Q: What surface of the target does this nanobody cover?

A: It covers a largely acidic patch on the bacterial addiction module toxin RelE, formed by a loop, the helix after it and part of the C-terminal tail. All structures and binding outcomes here are computed, not measured.

Q: The target sequence is: MGRIQVVMYREEDGSVPFLDWFDDLPEKAQDKCRVRLERLAALGHELRRPEADYLRDNIYELRVRLRNANYRMLYFFHGRAMAVLSHGVVKEHRVPPNEIDRAADRKRQFDRDPTRHTFAED

The starting nanobody is: EVQLVESGGGVVQPGGSLRLSCVASRIVSRRGSRAWYRQTPGNQRDWLATIQFSGYTFYADSVKGRFTVSRDNAKNTVYLQMNSLRPEDTALYYCRDSKHDYWGQGTLVTVSS

Structure prediction before any mutation:
Amino acid sequence: MGRIQVVMYREEDGSVPFLDWFDDLPEKAQDKCRVRLERLAALGHELRRPEADYLRDNIYELRVRLRNANYRMLYFFHGRAMAVLSHGVVKEHRVPPNEIDRAADRKRQFDRDPTRHTFAED
Amino acid sequence: EVQLVESGGGVVQPGGSLRLSCVASRIVSRRGSRAWYRQTPGNQRDWLATIQFSGYTFYADSVKGRFTVSRDNAKNTVYLQMNSLRPEDTALYYCRDSKHDYWGQGTLVTVSS
């Protein structure tokens, strides 16, 4: 088991879709998401159900539940050492297919030019 | 109804300065990123600068060093400080809420010699 770097996808215009979602969450939901993100950083590809799951097209989800809300943080890997957060959703039944497609499109853009599409908090 | 209102545009001489404001009067997203764009007739909107709720900023190369974006989260207002203005900065300036893709009506900046 090795630590993995967790970064966020950045649009060319400087927006960070994950942060736009995360910053609007209630504080308790943010806290739970941070715990799950640290688990991803610590375990990387080894993180499994019930904390994470595979969706499709090399897109994964981190799972957080708070009260009646189900939060999903969509991410993908880049190589062996990096996980990239695409964005978050609040799901009622399942992650909508178009949200998975959006994350997959971001993976394709990231893979073409990782430096241009990386945001990491320091 | 319009959720973002830009103001502060006007006429200024080359080398001058202006400060634009973008206020959200009723917000769906209180903590979303805000971005500034500008548009000249017949062209697409050009991105200029983005500021996140945390205060982190990004700039297009064309305005880096001359323009500064800032925000006052208590007033739900974002500012664009424009210095060393040039005639080519003449444009309609728009504010955008990145999360919800809302745009304001724009504020006109004219830099004339």
């Amino acid at each position: 088991m090795g630590r993995i770097q967790v970064v966020m996808y950045r649009e060319e215009d400087g927006s960070v879709p994950f942060l736009d979602w995360f910053d609007d969450l209630p504080e308790k939901a943010q806290d739970k998401c941070r715990v799950r993100l640290e688990r991803l950083a610590a375990l990387g590809h080894e993180l499994r159900r019930p904390e994470a799951d595979y969706l499709r097209d090399n897109i994964y989800e981190l799972r957080v539940r708070l009260r009646n809300a189900n939060y999903r943080m969509l991410y993908f890997f880049h190589g062996r050492a990096m996980a990239v957060l695409s964005h978050g959703v609040v799901k009622e039944h399942r992650v909508p297919p178009n949200e998975i497609d959006r994350a997959a499109d971001r993976k394709r853009q990231f893979d073409r030019d990782p430096t241009r599409h990386t945001f990491a908090e320091d | 109804e319009v959720q973002l209102v830009e103001s502060g545009g006007g006429v200024v001489q080359p080398g001058g300065s202006l400060r634009l404001s973008c206020v959200a009067s009723r917000i769906v997203s209180r903590r979303g990123s805000r971005a500034w764009y500008r548009q000249t007739p017949g062209n697409q909107r050009d991105w200029l600068a983005t500021i996140q709720f945390s205060g982190y900023t990004f700039y297009a190369d064309s305005v880096k060093g001359r323009f500064t974006v800032s925000r006052d989260n208590a007033k739900n207002t974002v500012y664009l400080q424009m210095n060393s203005l040039r005639p080519e900065d003449t444009a309609l300036y728009y504010c955008r809420d990145s999360k919800h893709d809302y745009w304001g009506q724009g504020t006109l900046v004219t830099v004339s010699s």

Numbering each chain sequentially, without an antibody scheme, how do they meet?

A: Binder Tyr37, Trp47, Thr50 and Arg96 surround Asp13 in the target loop. Binder Ser29, Arg31, Ser33 and Lys99 engage the helix at Asp20, Asp23 and Asp24, while binder Tyr56 and Phe58 rest against Phe119 in the tail. This design is the current lead, and substitutions carry forward only when a mutant outranks it.

Q: Which is predicted to bind more strongly, R30N+K99W or the current lead?

A: The lead, by far. Binder Arg30 in CDR1 has no stable contact, but Lys99 in CDR3 forms a salt bridge with target Asp24, which tryptophan cannot do. That loss may matter, though the mutant yields no reliable bound structure and neither substitution is isolated.

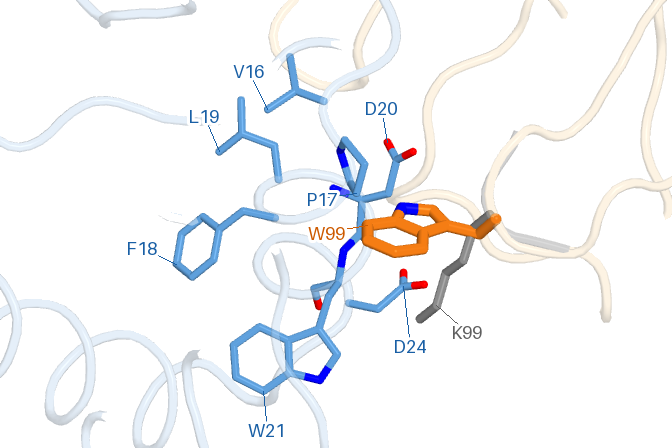
K99W laid onto the earlier pose, with the old side chain gray, the new one orange, and target residues including Asp20, Trp21 and Asp24 blue. Only one of the repeated predictions is pictured each time, with dashes for its possible hydrogen bonds; a bond that most other predictions lack is treated as absent in the text.

Q: What does T50N do to predicted affinity?

A: It lowers it sharply, leaving no dependable pose. Binder Thr50 in CDR2 hydrogen-bonds to the backbone of target Asp13 and sits against Gly14. Asparagine is also polar, but its longer amide may not fit that geometry.

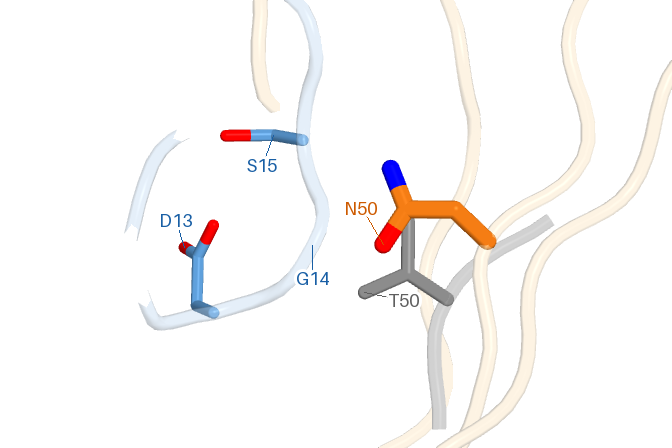
T50N beside target Asp13, Gly14 and Ser15.

Q: Is binding preserved in G32T+S33N+S98R?

A: No, it is predicted to fall greatly, and the binder's placement becomes uncertain. Binder Ser33 hydrogen-bonds to target Asp20 through both backbone and side chain, while Gly32 and Ser98 graze the same aspartate. Enlarging all three may crowd it.

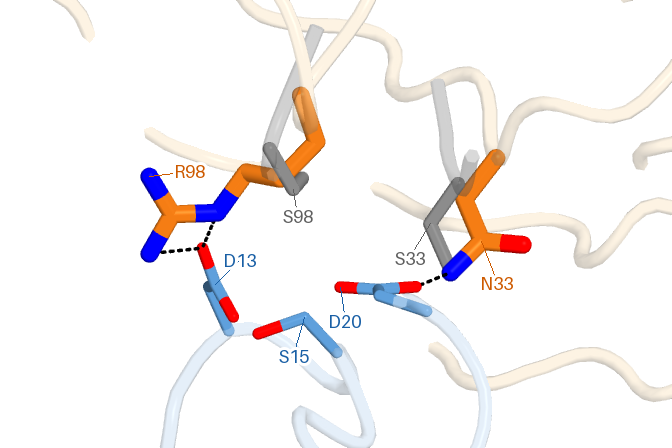
S33N and S98R near target Asp13, Ser15 and Asp20.

Q: How does G32P+Y56F+K99I rank against the current lead?

A: The lead is predicted to be much stronger. Isoleucine cannot keep the salt bridge to target Asp24, proline restricts the CDR1 backbone, and the ring against target Phe119 loses its hydroxyl. With no trustworthy pose, the cause stays open.

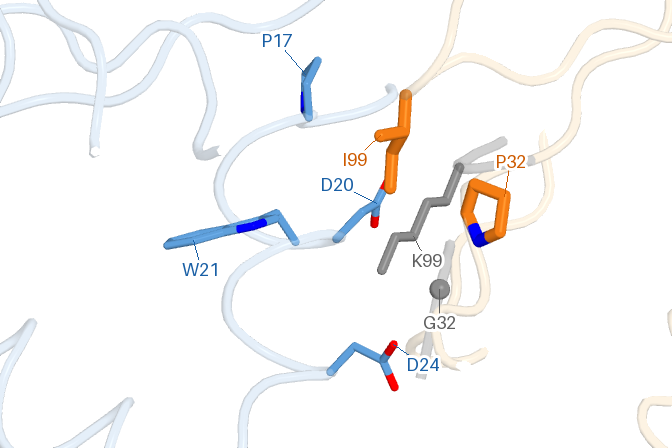
K99I and G32P near target Asp20, Trp21 and Asp24.

Q: How does S29W affect affinity?

A: Predicted affinity drops steeply, and no clear binding mode emerges. Binder Ser29 in CDR1 hydrogen-bonds to target Asp24, and a bulky indole probably cannot stand in for that small hydroxyl.

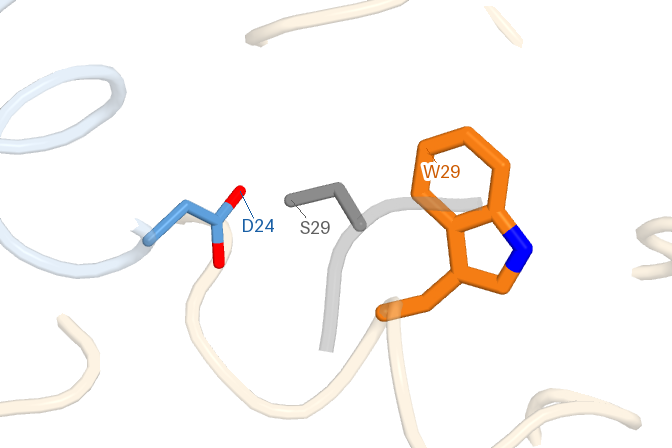
S29W laid onto the earlier pose beside target Asp24.

Q: Does binding survive T50S?

A: It is greatly reduced in the prediction, with no settled pose. Serine keeps a hydroxyl that could reach the target's Asp13 backbone but lacks threonine's methyl. That methyl may supply packing against target Gly14 or help orient the hydroxyl.

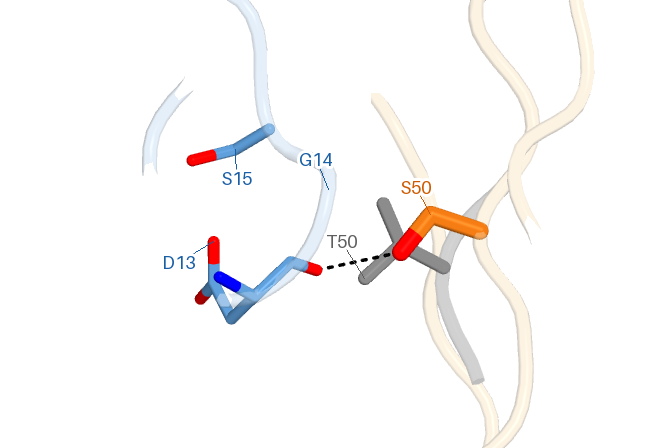
T50S beside target Asp13, Gly14 and Ser15.

Q: Which ranks higher, S33Y+S98K or the current lead?

A: The lead, by a wide predicted margin. A large ring replaces the binder serine that hydrogen-bonds to target Asp20, and a long lysine replaces the one skimming target Ser15 and Asp20. Crowding may outweigh any charge attraction, but there is no reliable complex to confirm it.

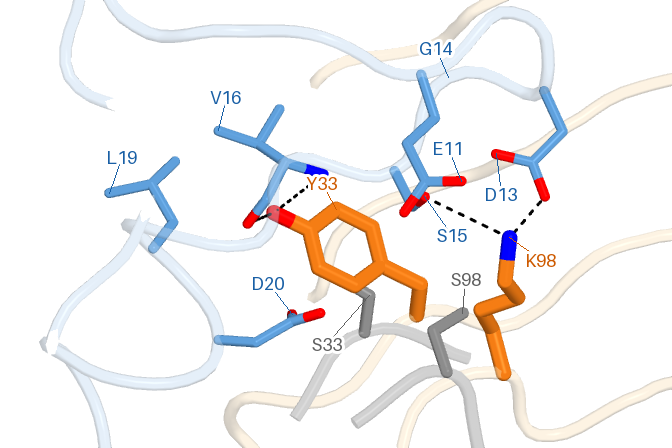
S33Y and S98K near target Asp13, Ser15 and Asp20.

Q: What does T50I do to affinity?

A: It lowers computed affinity severely, and the pose is unresolved. Isoleucine branches like threonine but is larger and has no hydroxyl for the target's Asp13 backbone, suggesting that nonpolar packing alone is insufficient.

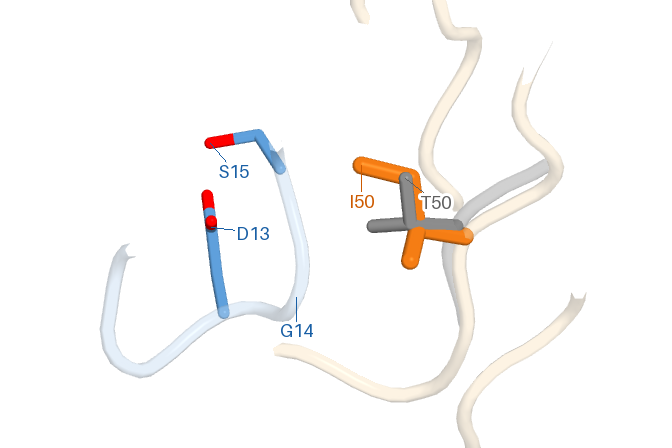
T50I beside target Asp13, Gly14 and Ser15.

Q: Is binding retained with T50H?

A: No, it is predicted to be far weaker, again without a convincing pose. Histidine can hydrogen-bond, but its ring may be too large against target Asp13 and Gly14. Together, these substitutions suggest that binder position 50 needs both threonine's hydroxyl and its compact branched shape.

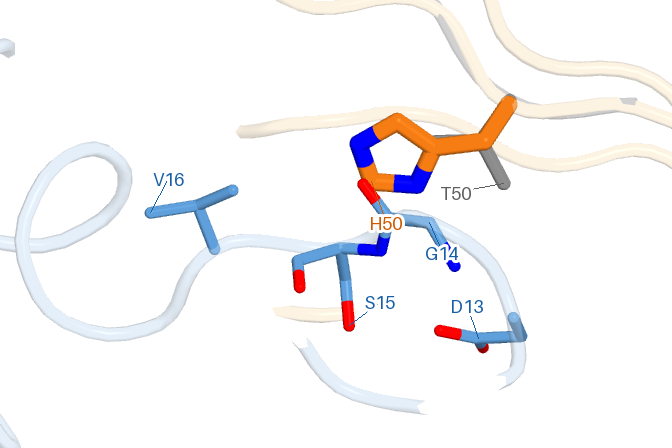
T50H laid onto the earlier pose near target Asp13, Gly14, Ser15 and Val16.

Q: How does S54R+S98T compare with the current lead?

A: The mutant is predicted to bind far more strongly and becomes the lead. Binder Ser54 in CDR2 has no lasting contact, whereas Arg54 forms salt bridges with target Asp23 and Glu121 and lies against Leu19 and Glu121, spanning helix and tail. In CDR3, Thr98 turns a glancing touch into packing with target Ser15 and a hydrogen bond to Asp20.

Elsewhere, binder Ser33 gains contact with target Ser15, Gln52 with target Phe119, and Lys99 with the target's Asp20 backbone. Either substitution, or both, could drive the gain.

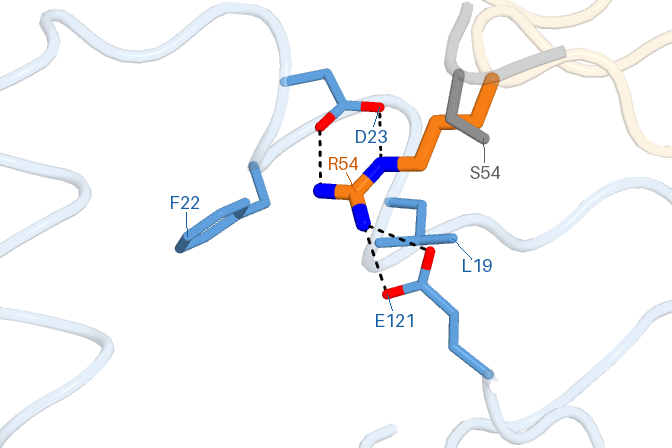
S54R near target Leu19, Asp23 and Glu121.

Q: What happens to affinity with Q52H+Y56H+F58E?

A: It is predicted to fall. Binder His52 keeps glutamine's hydrogen bond to the target's Gly14 backbone and adds packing with Ser15 and Val16. Glu58 gains a salt bridge to target Arg10 but gives up Gly14 and Phe119. His56 loses target Glu121, and binder Arg54 loses its packing with Leu19 and Glu121. The losses apparently outweigh the gains.

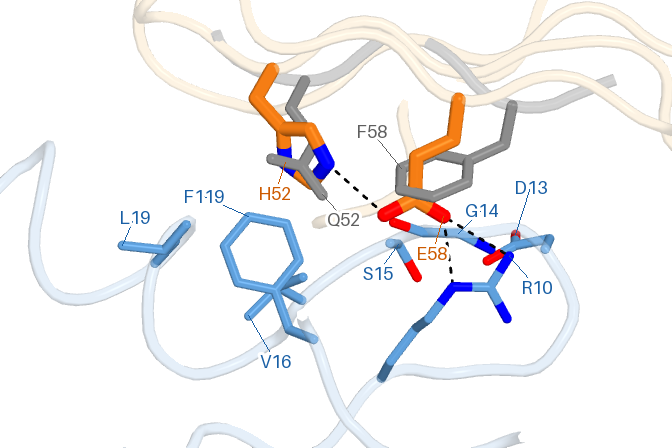
Q52H and F58E near target Arg10, Gly14, Val16 and Phe119.

Q: Is binding preserved in Q52L?

A: Preserved and improved, according to the prediction, so this becomes the current lead. Binder Leu52 surrenders the hydrogen bond to target Gly14, keeps Phe119 and adds Ser15 and Val16. A nonpolar side chain plausibly suits the valine and phenylalanine better than an amide does.

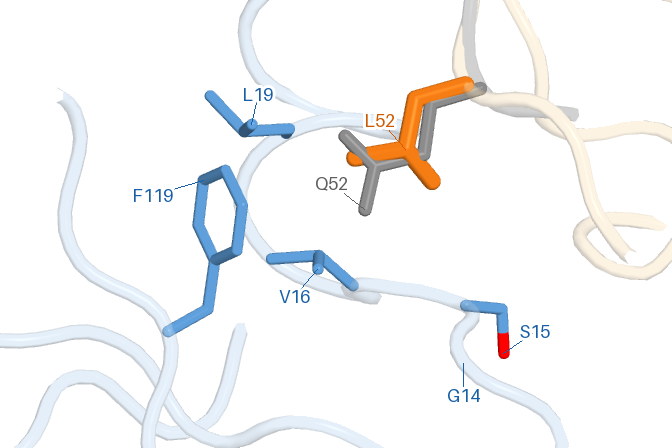
Q52L near target Gly14, Ser15, Val16 and Phe119.

Q: Where does L52I+F53V+K99L rank?

A: Far below the current lead in predicted binding. Binder Ile52 keeps leucine's partners, and Val53 keeps target Asp23 while adding Leu19. Leu99 still touches target Asp20 but loses the Asp24 salt bridge, and binder Arg31 stops packing against Asp23. The lost charge pair is a plausible cause, though it is not isolated.

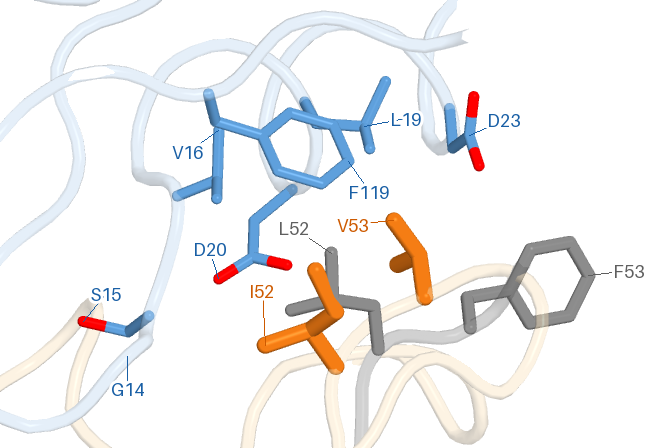
L52I and F53V near target Val16, Leu19, Asp23 and Phe119.

Q: What does L52K do to predicted affinity?

A: It lowers it greatly. Binder Lys52 regains the hydrogen bond to the target's Gly14 backbone and keeps Val16, but loses Ser15 and Phe119. Binder Phe53 also loses target Asp23. The hydrogen bond seems poor compensation for placing a charge at this nonpolar spot.

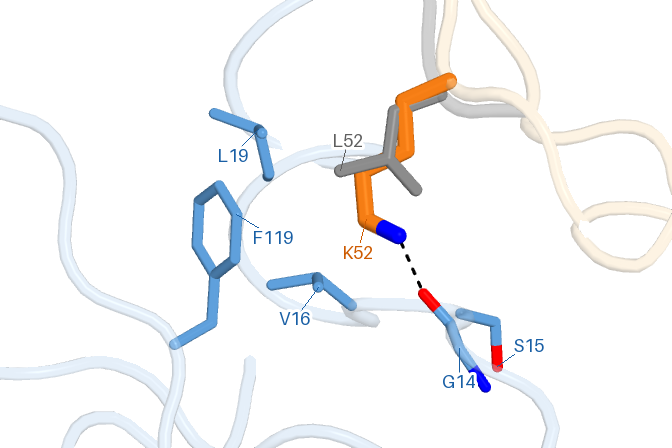
L52K near target Gly14, Val16 and Phe119.

Q: Does binding hold up in L52H+R54S?

A: No, modelled binding is much weaker. Binder Ser54 only brushes target Leu19 and Asp23, so the salt bridges to Asp23 and Glu121 vanish. His52 trades target Phe119 for Leu19 and hydrogen-bonds to Asp20 and the Gly14 backbone, while packing shifts around binder Arg31, Ser33 and Lys99. The result fits a role for Arg54, although His52 may contribute.

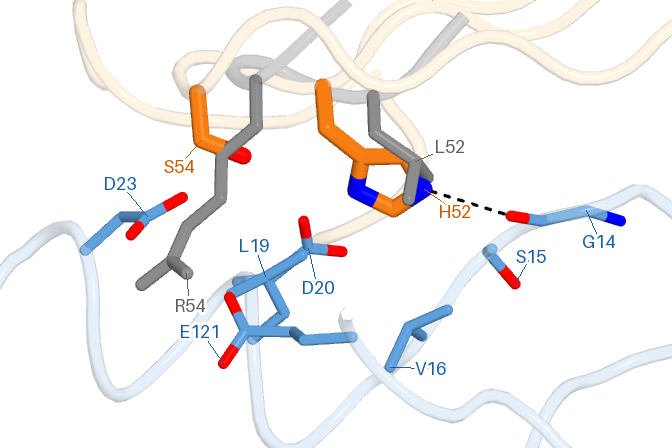
L52H and R54S near target Gly14, Leu19, Asp20, Asp23 and Glu121.

Q: Which is favored, V28S+R54S+F58Y or the current lead?

A: The lead is expected to bind far better, and the mutant cannot be placed reliably. Binder Val28 has no consistent contact, Arg54's bridging charge is again removed, and a hydroxyl is added to the ring against target Arg10, Gly14 and Phe119. Their effects cannot be separated.

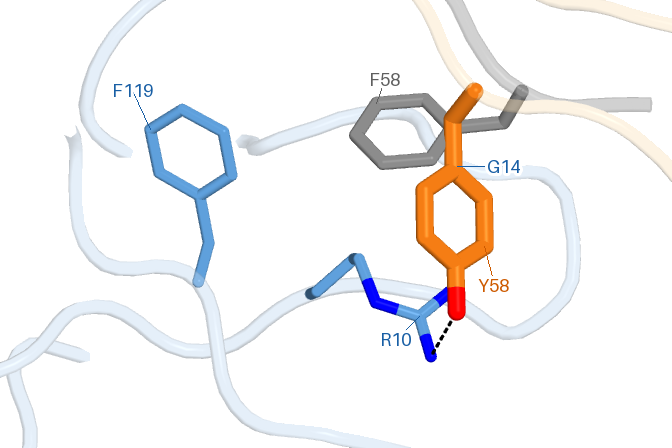
F58Y near target Arg10, Gly14 and Phe119.

Q: How does R30T+Y56L+F58I change affinity?

A: Computed affinity plunges, with no well-defined complex. Binder Arg30 only grazes target Asp24, but Tyr56 and Phe58 both lie against target Phe119, and Tyr56 also meets Glu121. Aliphatic replacements may cover the tail less well than the rings do.

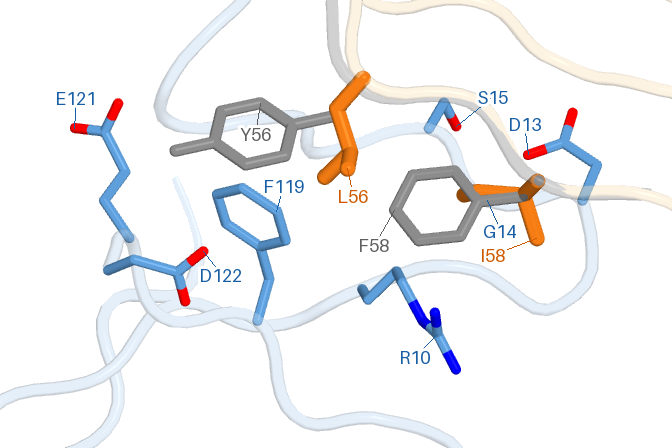
F58I and Y56L laid onto the earlier pose near target Arg10, Phe119 and Glu121.

Q: Is binding preserved in R31Y+F53Y+F58E?

A: It is predicted to improve, making this the current lead. Binder Glu58 leaves target Phe119 but keeps Gly14 and forms a salt bridge with Arg10, a positive charge on this acidic surface. Tyr31 loses arginine's hydrogen bond to the target's Asp23 backbone and lies across Asp23 and Asp24, while Tyr53 stays against Asp23. Binder Thr50 adds packing with target Ser15, and Arg54 with target Asp23. F58E also appears in an earlier, lower-ranked mutant, so it cannot take sole credit.

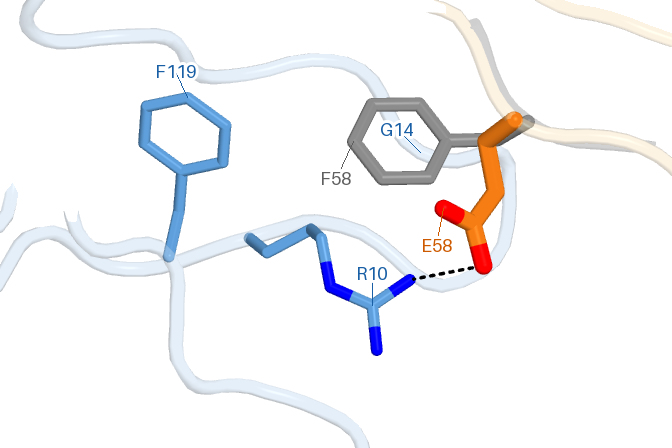
F58E near target Arg10, Gly14 and Phe119.

Q: What does G32M+Y56G do to affinity?

A: It cuts predicted affinity drastically, leaving no credible pose. Binder Tyr56 packs with target Phe119 and Glu121 and hydrogen-bonds to the latter, using a side chain that glycine lacks. Methionine may also crowd target Asp20, which binder Gly32 only skims.

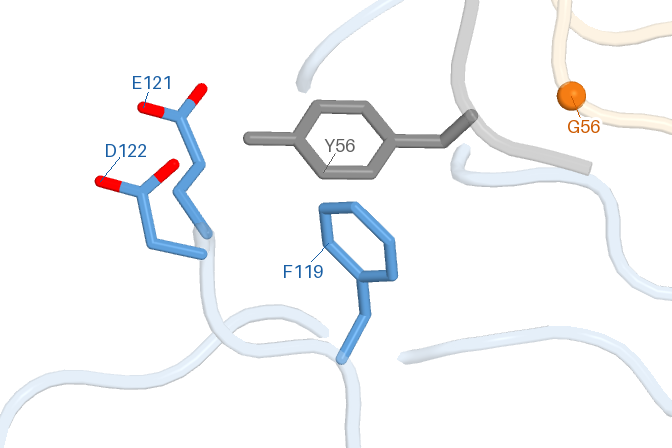
Y56G near target Phe119, Glu121 and Asp122.

Q: Which design is best overall?

A: The one carrying R31Y+Q52L+F53Y+S54R+F58E+S98T, which has a confidently modelled interface and is predicted to bind far better than the start. Its sequence is: EVQLVESGGGVVQPGGSLRLSCVASRIVSRYGSRAWYRQTPGNQRDWLATILYRGYTEYADSVKGRFTVSRDNAKNTVYLQMNSLRPEDTALYYCRDTKHDYWGQGTLVTVSS

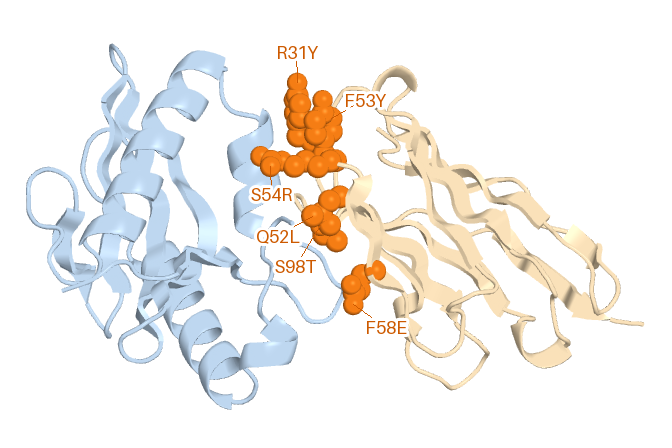
The final complex, with the target pale blue, the binder pale orange and side chains that differ from the start as orange spheres.

Q: What does this target want from a binder?

A: The predictions favor closely fitted polar contacts along the target's loop and helix. Binder Tyr37, Trp47, Thr50 and Arg96 hold target Asp13, with threonine preferred over every alternative tried at position 50. Small hydroxyl side chains at binder positions 33 and 98 serve target Asp20, and Ser29 serves Asp24.

They also favor locally matched charges: binder Arg54 between target Asp23 and Glu121, Lys99 by target Asp24, and, in the final combination, Glu58 by target Arg10. Binder Leu52 covers target Val16 and Phe119, aromatic Tyr56 covers the tail, and Tyr31 and Tyr53 rest on the helix.

The predictions disfavor tryptophan at binder position 29 and lysine at 52. They also argue against enlarging Gly32 or Ser33, removing the positive charge at 54 or 99, or replacing Tyr56, though those warnings rest on combined substitutions.